# Fitting a nanobody to a helical face of E. coli dGTPase

A surface that mixes leucines and aromatic rings with charged side chains poses a chemical problem: a binder has to cover the greasy parts without stranding a polar group or crowding the backbone. Here that surface is a mostly helical site on Escherichia coli deoxyguanosinetriphosphate triphosphohydrolase, and the binder is a nanobody. Every structure and outcome below is a computed prediction, with no affinity measurement behind it.

Target sequence: MFSHPDVEQLELQGYRVISGLLEIYRPLLSLSLSDFTELVEKERVKRFPIESRLFHKLSTRHRLAYVEAVSKLPSDSPEFPLWEYYYRCRLLQDYISGMTDLYAWDEYRRLMAVEQ

Starting nanobody: QVQLQESGGGLVQAGGSLRLSCAASGRLPRDALMGWFRQAPGKEREFVAAVIRSGGFTYNADSVKGRFTISRDNAKNTVSLQMNSLKPEDTAVYYCAAMWEEGRSGKRHSYWGQGTQVTVSS

Predicted structure:
């Protein structure tokens, strides 16, 4: 007879890892529209070394989906900054939610530099 | 289908504080983004702040960073803007907005409130 506490502990760790990954990637959400647009275009911007490293870890497929969604927005619309931010949030959410539990745990450990 | 109603505007002295509220009637999807814009006389409408689902994912325009805090109460379907250290330059009509994209069709939805006046006297 085995106990379910190990399963419950793994589920709790998975939730905390996903939440922690969202917090680690928050610097990408904090960039201004113009700064994030520059980062997307150049893929690396020396002024934002942390954000550049985080952006580079996003998969190419998710980044291209973001670029396509934003490219369809009317650029002169007053709504453009809000829609860009909507798609920026979706980029991160889709990337993180697509990770396996083990991959997400390994990524979180690397980004936090946690030692055991 | 979705209606937004702002409240909390008014007159305040420079350095003062105000709290705006926006209540949404109707259902918003979980991925809906809500935010605030403002428009001063003779100026273009500009972005102020946005939040999605939780108060952990918020974004402020540079001009209000450190002074304004956006938060969302999903249970009451409201978003609030706490405005501290107000300046005369913050005088504007403040608009609430809600936006989302339908997953299957890709159709974009946007709704705007009627606006609430904020006046900051020197």
């Amino acid at each position: 007879m085995f106990s379910h506490p190990d399963v419950e502990q793994l589920e709790l760790q998975g939730y905390r890892v996903i939440s922690g990954l969202l917090e680690i990637y928050r610097p990408l959400l904090s960039l201004s529209l113009s700064d994030f647009t520059e980062l997307v275009e150049k893929e690396r911007v020396k002024r934002f070394p942390i954000e550049s490293r985080l952006f580079h870890k996003l998969s190419t497929r998710h980044r291209l989906a973001y670029v396509e969604a934003v490219s369809k927005l009317p650029s002169d619309s007053p709504e453009f900054p809000l829609w860009e931010y909507y798609y920026r949030c979706r980029l991160l959410q889709d990337y993180i939610s697509g990770m396996t539990d083990l991959y997400a745990w390994d990524e979180y450990r690397r980004l936090m530099a946690v030692e055991q | 289908q979705v209606q937004l109603q702002e409240s909390g505007g008014g007159l305040v002295q420079a350095g003062g504080s105000l709290r705006l509220s926006c209540a949404a009637s109707g259902r918003l999807p979980r991925d809906a983004l809500m935010g605030w814009f403002r428009q001063a006389p003779g100026k273009e409408r500009e972005f102020v702040a946005a939040v999605i689902r939780s108060g952990g994912f918020t974004y402020n325009a540079d001009s209000v960073k450190g002074r304004f805090t956006i938060s969302r109460d999903n249970a009451k379907n409201t978003v609030s803007l706490q405005m501290n250290s107000l300046k005369p330059e913050d005088t504007a009509v403040y608009y609430c907005a809600a936006m989302w994209e339908e997953g299957r069709s890709g159709k974009r939805h946007s709704y705007w409130g009627q606006g609430t006046q904020v006046t900051v006297s020197s």

Residues are numbered sequentially along each chain, not by an antibody scheme. All mutations are in the nanobody, and each mutant is made from and compared with the best design so far.

## 1. Met99→Val

Met99 in CDR3 lies against the target's Glu79, Leu82 and Trp83. With valine there, predicted affinity is higher, and the mutation is carried forward. Val99 keeps Leu82 and Trp83 but no longer reaches Glu79. A short, branched side chain probably covers this hydrophobic pair with less flexibility to lose on binding.

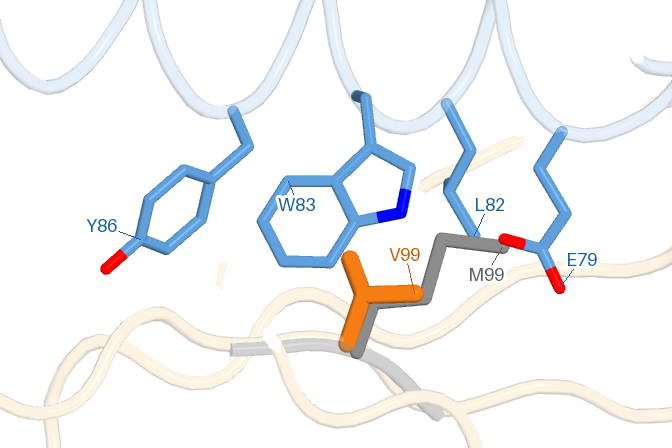
Met99→Val beside target Glu79, Leu82, Trp83 and Tyr86, with the old side chain gray, the new one orange and the target's residues blue. In every panel, a dashed line is a polar contact in that particular model; the text follows the consensus of the predictions, so the two can differ.

## 2. Ile52→Glu and Phe57→Tyr

In CDR2, Ile52 touches the target's Cys89, while Phe57 rests on its Leu22, Arg26 and Leu29. The double mutant underperforms badly in silico and is dropped. The model cannot place it reliably, so its contacts are unknown. Both mutations bring polar groups to largely nonpolar contacts, and either could be responsible.

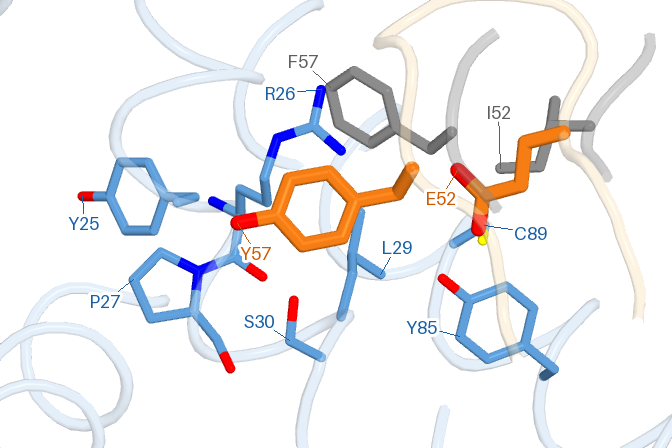
Ile52→Glu and Phe57→Tyr laid onto the earlier design's pose, near target Arg26, Leu29, Tyr85 and Cys89.

## 3. Tyr59→Glu and Val99→Gln

Tyr59 in CDR2 leans on the target's Tyr85 and hydrogen-bonds to the backbone of the target's Leu33; Val99 covers target Leu82 and Trp83. These mutations are predicted to weaken binding greatly, and neither is kept. Glu59 forms a salt bridge with target Arg26 and touches Leu29 and Tyr85, but the backbone bond is gone. Gln99 holds a polar amide against valine's hydrophobic partners. The cost of shielding these groups from water may outweigh the new ion pair.

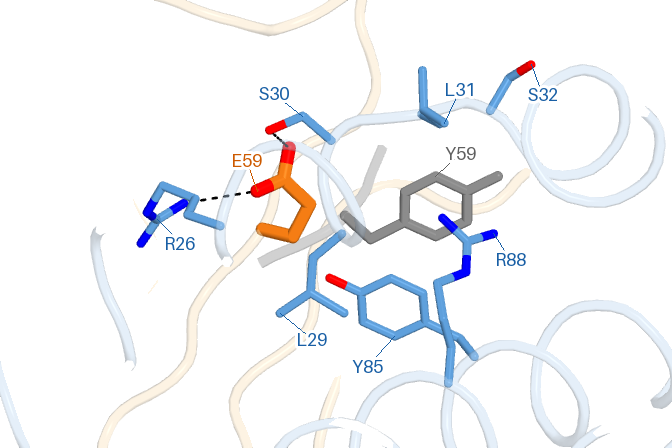
Tyr59→Glu among target Arg26, Leu29, Ser32 and Tyr85.

## 4. Phe57→Trp

Phe57 still sits on the target's Leu22, Arg26 and Leu29. Tryptophan is predicted to be harmless but no improvement, so phenylalanine stays. The indole extends to target Cys89 and Gln93, and the nanobody's Ser54 gains a hydrogen bond to Gln93. There seems to be room for a larger ring, although the extra contact brings no clear benefit.

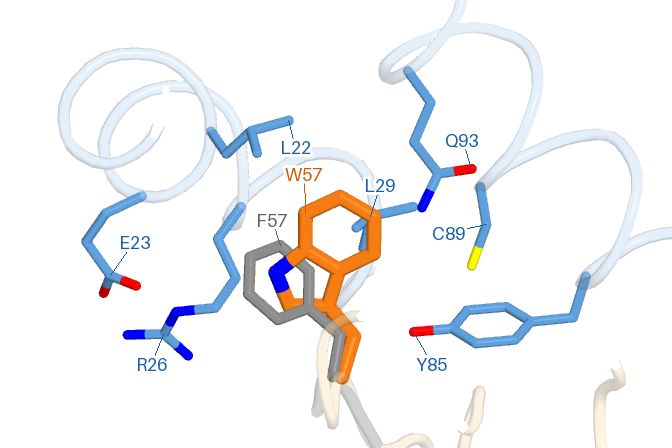
Phe57→Trp with target Leu22, Arg26, Leu29, Cys89 and Gln93.

## 5. Gly55→Arg and Phe57→Trp

Gly55 in CDR2 has no consistent contact with the target, and Phe57 has the same partners as before. This mutant outperforms in silico and becomes the best design so far. Trp57 spans target Leu22, Arg26, Leu29, Cys89 and Leu92, while Arg55 only grazes Leu22 and Gln93. The nanobody's Asp31 lets go of target Tyr86. Since tryptophan alone was neutral, the gain seems to need Arg55, by itself or with the indole, though its faint contacts do not explain why.

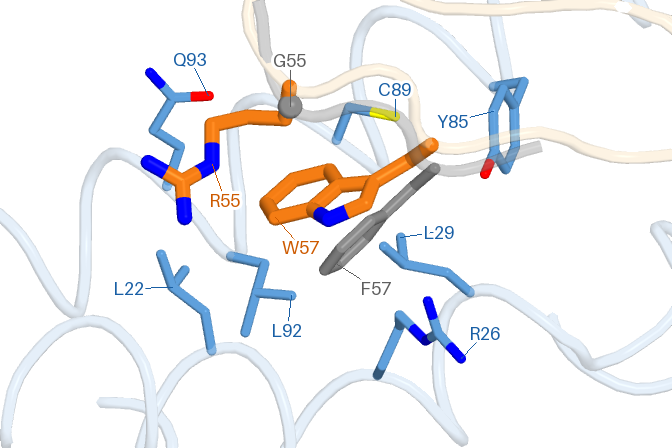
Gly55→Arg and Phe57→Trp near target Leu22, Arg26, Leu29, Cys89, Leu92 and Gln93.

## 6. Trp57→Tyr and Arg108→Phe

Trp57 covers the patch just described, and Arg108 in CDR3 lies along the target's Leu73 and Trp83. Predicted affinity is much lower, and the pair is discarded. Tyr57 retains only target Arg26 and Leu29, and Phe108 only Trp83. The nanobody's Arg104 gains a salt bridge to target Asp94 but also approaches the like charge of Arg90. Lost packing is a plausible cause. Tyrosine at 57 has now appeared in two poor mutants, though never alone.

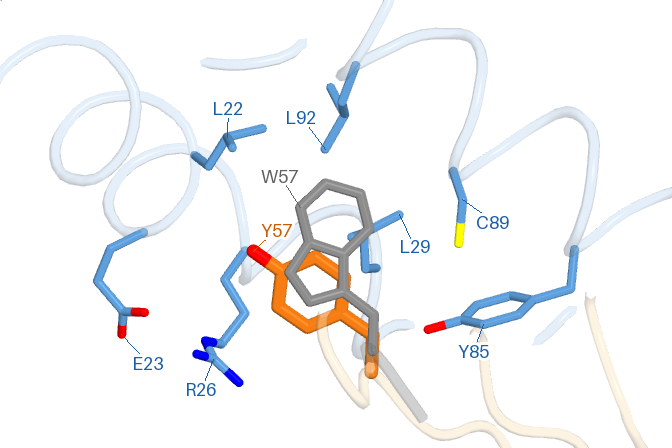
Trp57→Tyr beside target Leu22, Arg26, Leu29, Cys89 and Leu92.

## 7. Trp100→Tyr

Trp100 in CDR3 is in contact with the target's Tyr86. The swap leaves predicted affinity about the same and is not adopted. Tyr100 merely brushes target Trp83 and Tyr86, which suggests that the tryptophan's packing contributes little.

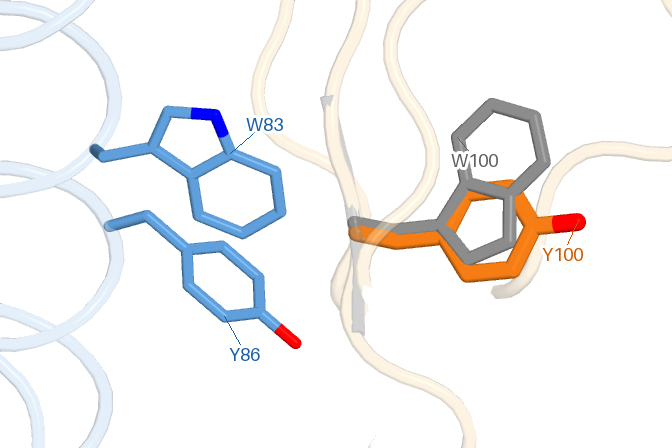
Trp100→Tyr near target Trp83 and Tyr86.

## 8. Val99→Ile and Arg108→His

Val99 touches the target's Leu82 and Trp83, and Arg108 its Leu73 and Trp83. In silico the mutant is level with the best design so far, which stays in place. Ile99 adds target Tyr86 to valine's contacts. His108 gives up Leu73 but keeps Trp83 and hydrogen-bonds to Tyr87. Both replacements may preserve the useful chemistry, branched and nonpolar at 99 and hydrogen-bonding at 108, or their effects may cancel.

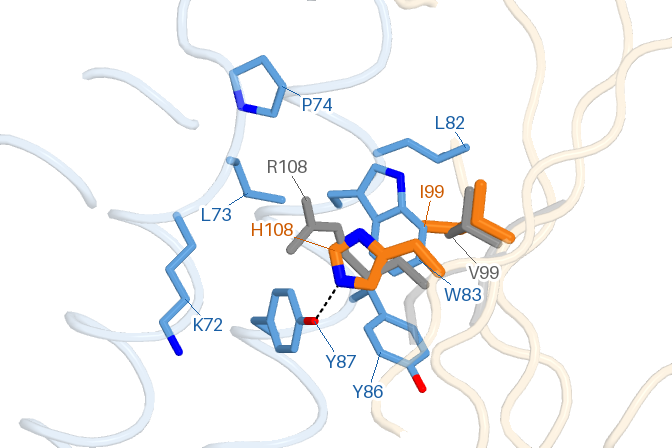
Val99→Ile and Arg108→His with target Leu73, Leu82, Trp83, Tyr86 and Tyr87.

## 9. Leu33→Phe

The nanobody's Leu33, in CDR1, nestles against the target's Leu82, Tyr85 and Tyr86. Phenylalanine is predicted to be harmful, so leucine remains. The ring keeps all those partners and adds Cys89, but the nanobody's Trp100 comes off Tyr86. That contact seemed dispensable earlier, so its loss is more likely a symptom of crowding by the rigid ring than the cause.

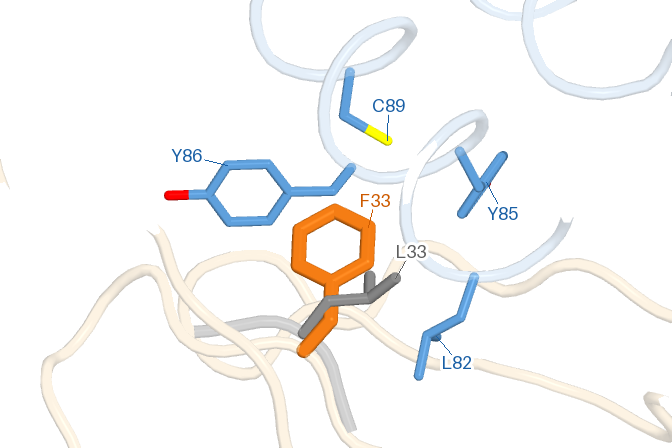
Leu33→Phe against target Leu82, Tyr85, Tyr86 and Cys89.

## 10. Ala50→Met and Tyr59→Lys

Ala50 in CDR2 hardly reaches the target's Leu82 and Tyr85. Tyr59 contacts target Ser32 and Tyr85 and bonds to the target's Leu33 backbone. The pair is predicted to leave binding essentially unchanged and is set aside. Met50 fills in against target Pro81, Leu82 and Tyr85. Lys59 stays on Tyr85 and hydrogen-bonds to the backbone of target Ser30 and Leu31, but sits near the positive Arg88. Added packing and charge repulsion may offset each other.

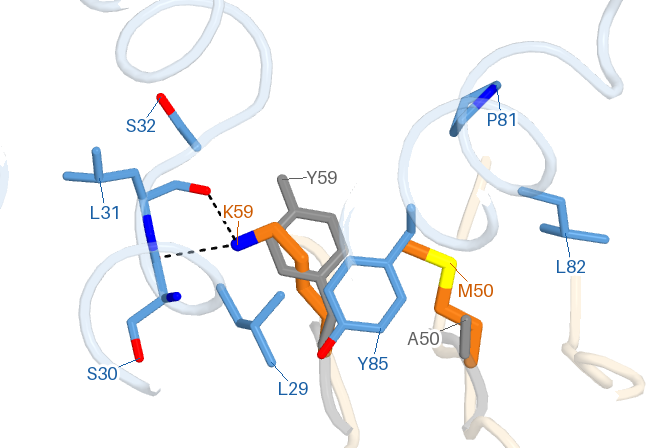
Ala50→Met and Tyr59→Lys near target Ser30, Leu31, Pro81, Leu82 and Tyr85.

## 11. Gly35→Asn

Gly35, at the end of CDR1, is just within reach of the target's Leu82. Asparagine is predicted to weaken binding sharply and is rejected. It presses on Leu82, and the contacts around it rearrange: the nanobody's Leu33 leaves Leu82, while framework Phe37 and Phe47 lose target Pro78 and Pro81. New contacts form elsewhere, but the likely reading is that glycine leaves a hollow for Leu82, which a polar side chain obstructs.

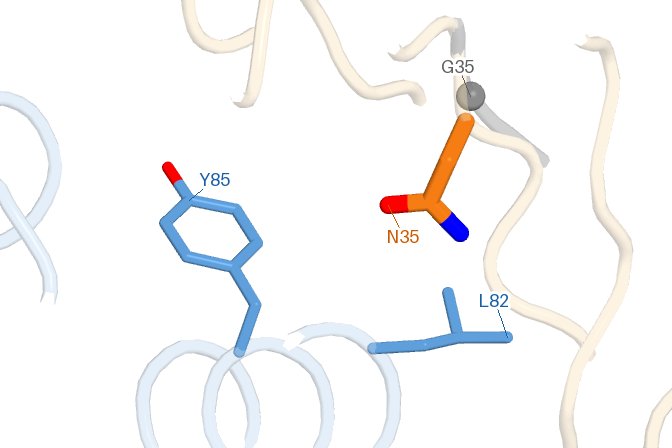
Gly35→Asn near target Leu82 and Tyr85, with the old binder laid onto the new pose.

## 12. Gly35→Ser and Arg55→Ile

Gly35 lies close to the target's Leu82, and Arg55 skims its Leu22 and Gln93. Predicted affinity is far lower, and neither mutation goes forward. Ser35 makes only slight contact with Leu82, as does Ile55 with Gln93. Elsewhere the nanobody's Trp57 loses target Cys89, Thr58 its backbone hydrogen bond to Tyr85, and Trp100 its contact with Tyr86. Even serine may be too much at 35, but removing Arg55 could also be responsible.

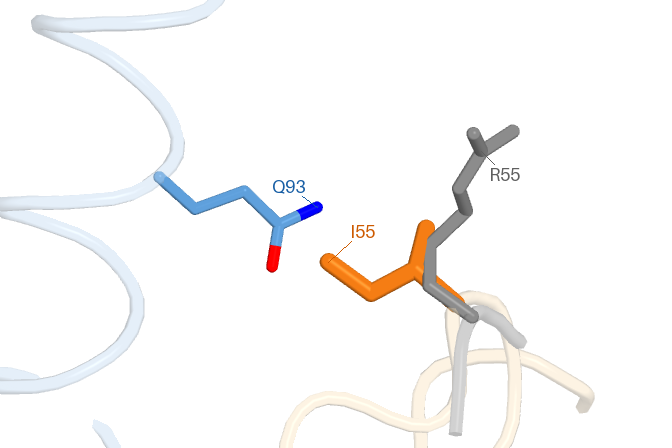
Arg55→Ile beside target Gln93, with the old binder laid onto the new pose.

## 13. Leu33→Ala and Ile52→Phe

The nanobody's Leu33 meets target Leu82, Tyr85 and Tyr86, while Ile52 touches only Cys89. Together the mutations are predicted to strengthen binding, making this the best design so far. Ala33 keeps just Tyr86, but Phe52 spreads across target Tyr86, Cys89, Arg90 and Gln93. The nanobody's Ala50 settles on Tyr85, Val99 reaches Tyr86 and Arg55 hydrogen-bonds to Gln93, although Tyr59 loses its bond to the target backbone. Shrinking one residue plausibly makes room for the other's ring, but neither is tested alone.

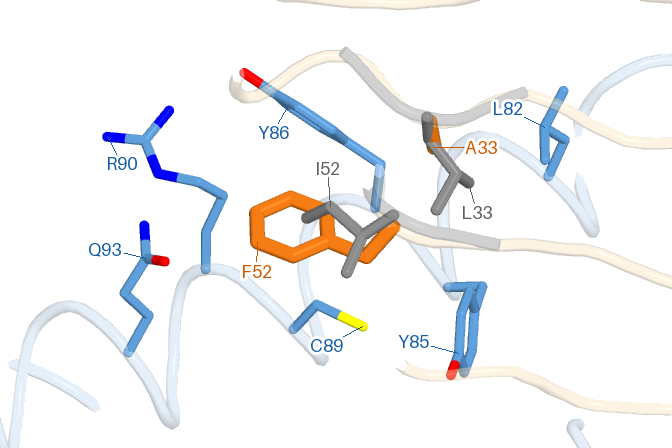
Leu33→Ala and Ile52→Phe against target Tyr85, Tyr86, Cys89, Arg90 and Gln93.

## 14. Ala50→Lys and Ser110→Asp

Ala50 now rests on the target's Tyr85, and Ser110 in CDR3 hydrogen-bonds to its Glu79. The combination is predicted to be very harmful and is not kept. Lys50 forms a salt bridge with target Glu84 and bonds to the Pro81 backbone, yet lies near Arg88. Asp110 replaces a hydrogen bond with a carboxylate facing Glu79. The nanobody's Phe52 and Val99 also lose target Arg90 and Tyr86, respectively. Repulsion at either site could account for the loss.

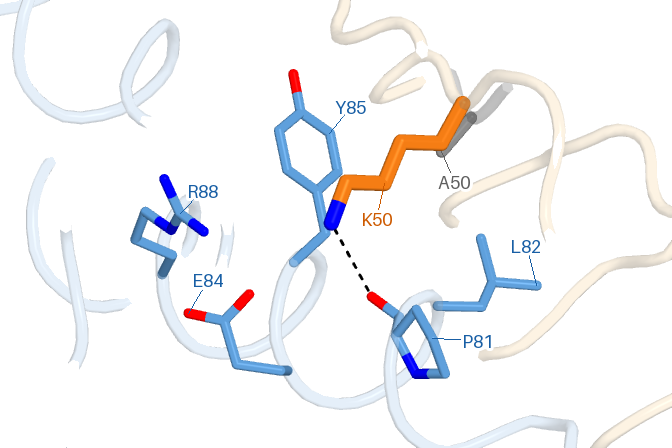
Ala50→Lys among target Pro81, Glu84, Tyr85 and Arg88.

## 15. Glu101→Leu

Glu101 in CDR3 lies on the target's Tyr86 and Tyr87, bonding to Tyr86 through its backbone and also to Tyr87. Leucine makes no clear difference to predicted affinity, so glutamate stays. Leu101 keeps the backbone bond and both rings and adds target Trp83. The Tyr87 bond disappears, as do bonds from the nanobody's Arg108 to the backbone of target Ala69 and Lys72. Nonpolar contact apparently compensates, so the charge seems dispensable.

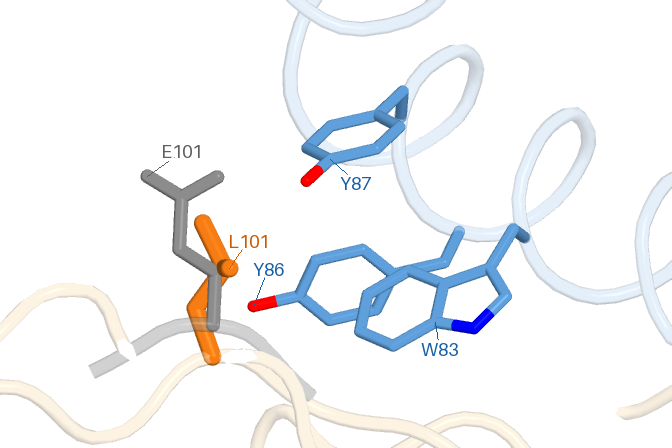
Glu101→Leu with target Trp83, Tyr86 and Tyr87.

## 16. Met34→Phe and His109→Leu

Met34 in CDR1 has only marginal contact with the target's Leu82, and His109 in CDR3 with its Trp83. The pair is predicted to be harmless, offers no gain and is left out. Both new side chains remain marginal, probably because these positions face mostly away from the target. A few contacts shift elsewhere with no evident net effect.

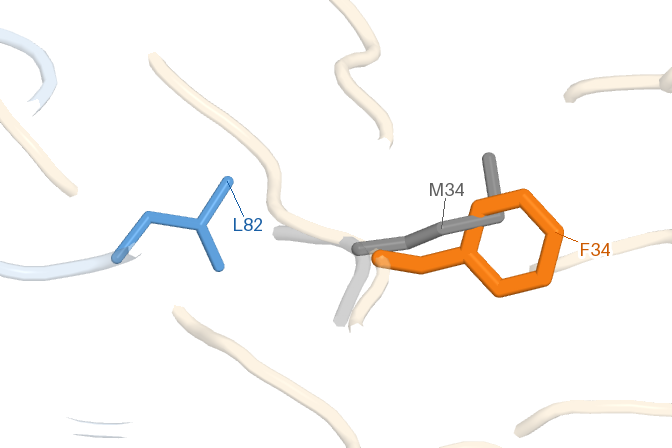
Met34→Phe near target Leu82.

## What this target asks of a binder

The best design overall is mutant 13, carrying Leu33→Ala, Ile52→Phe, Gly55→Arg, Phe57→Trp and Met99→Val. Its modelled interface is confident, and its predicted affinity is much higher than that of the starting nanobody.

Final sequence: QVQLQESGGGLVQAGGSLRLSCAASGRLPRDAAMGWFRQAPGKEREFVAAVFRSRGWTYNADSVKGRFTISRDNAKNTVSLQMNSLKPEDTAVYYCAAVWEEGRSGKRHSYWGQGTQVTVSS

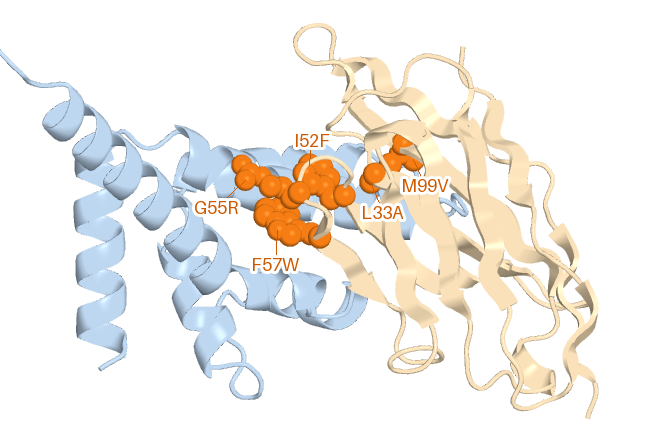
The whole final complex, with the target pale blue, the binder pale orange and the side chains that differ from the start as orange spheres.

The predictions favor close, largely nonpolar coverage of the target helix running from Leu82 to Gln93. On the nanobody, that means a branched aliphatic residue at 99 over target Leu82 and Trp83, and phenylalanine at 52, paired with alanine at 33, over Tyr86 and Cys89. Tryptophan at 57, accompanied by arginine at 55, bridges this helix and the one bearing target Leu22, Arg26 and Leu29. Glycine at 35 appears to leave Leu82 the space it needs.

Around this core, the favored design hydrogen-bonds from the nanobody's Thr58 and Glu101 backbones to target Tyr85 and Tyr86, and from Ser110 to Glu79. Binder positions 34, 100, 101 and 109 tolerate the replacements tried.

The predictions argue against added bulk at 33 or a polar side chain at 35. Less certainly, since they come from paired mutations, they disfavor polar groups at 52, 57 and 99, lysine at 50, and an acid facing target Glu79. A new salt bridge or a broader contact is not enough for a predicted gain if it disturbs the surrounding fit.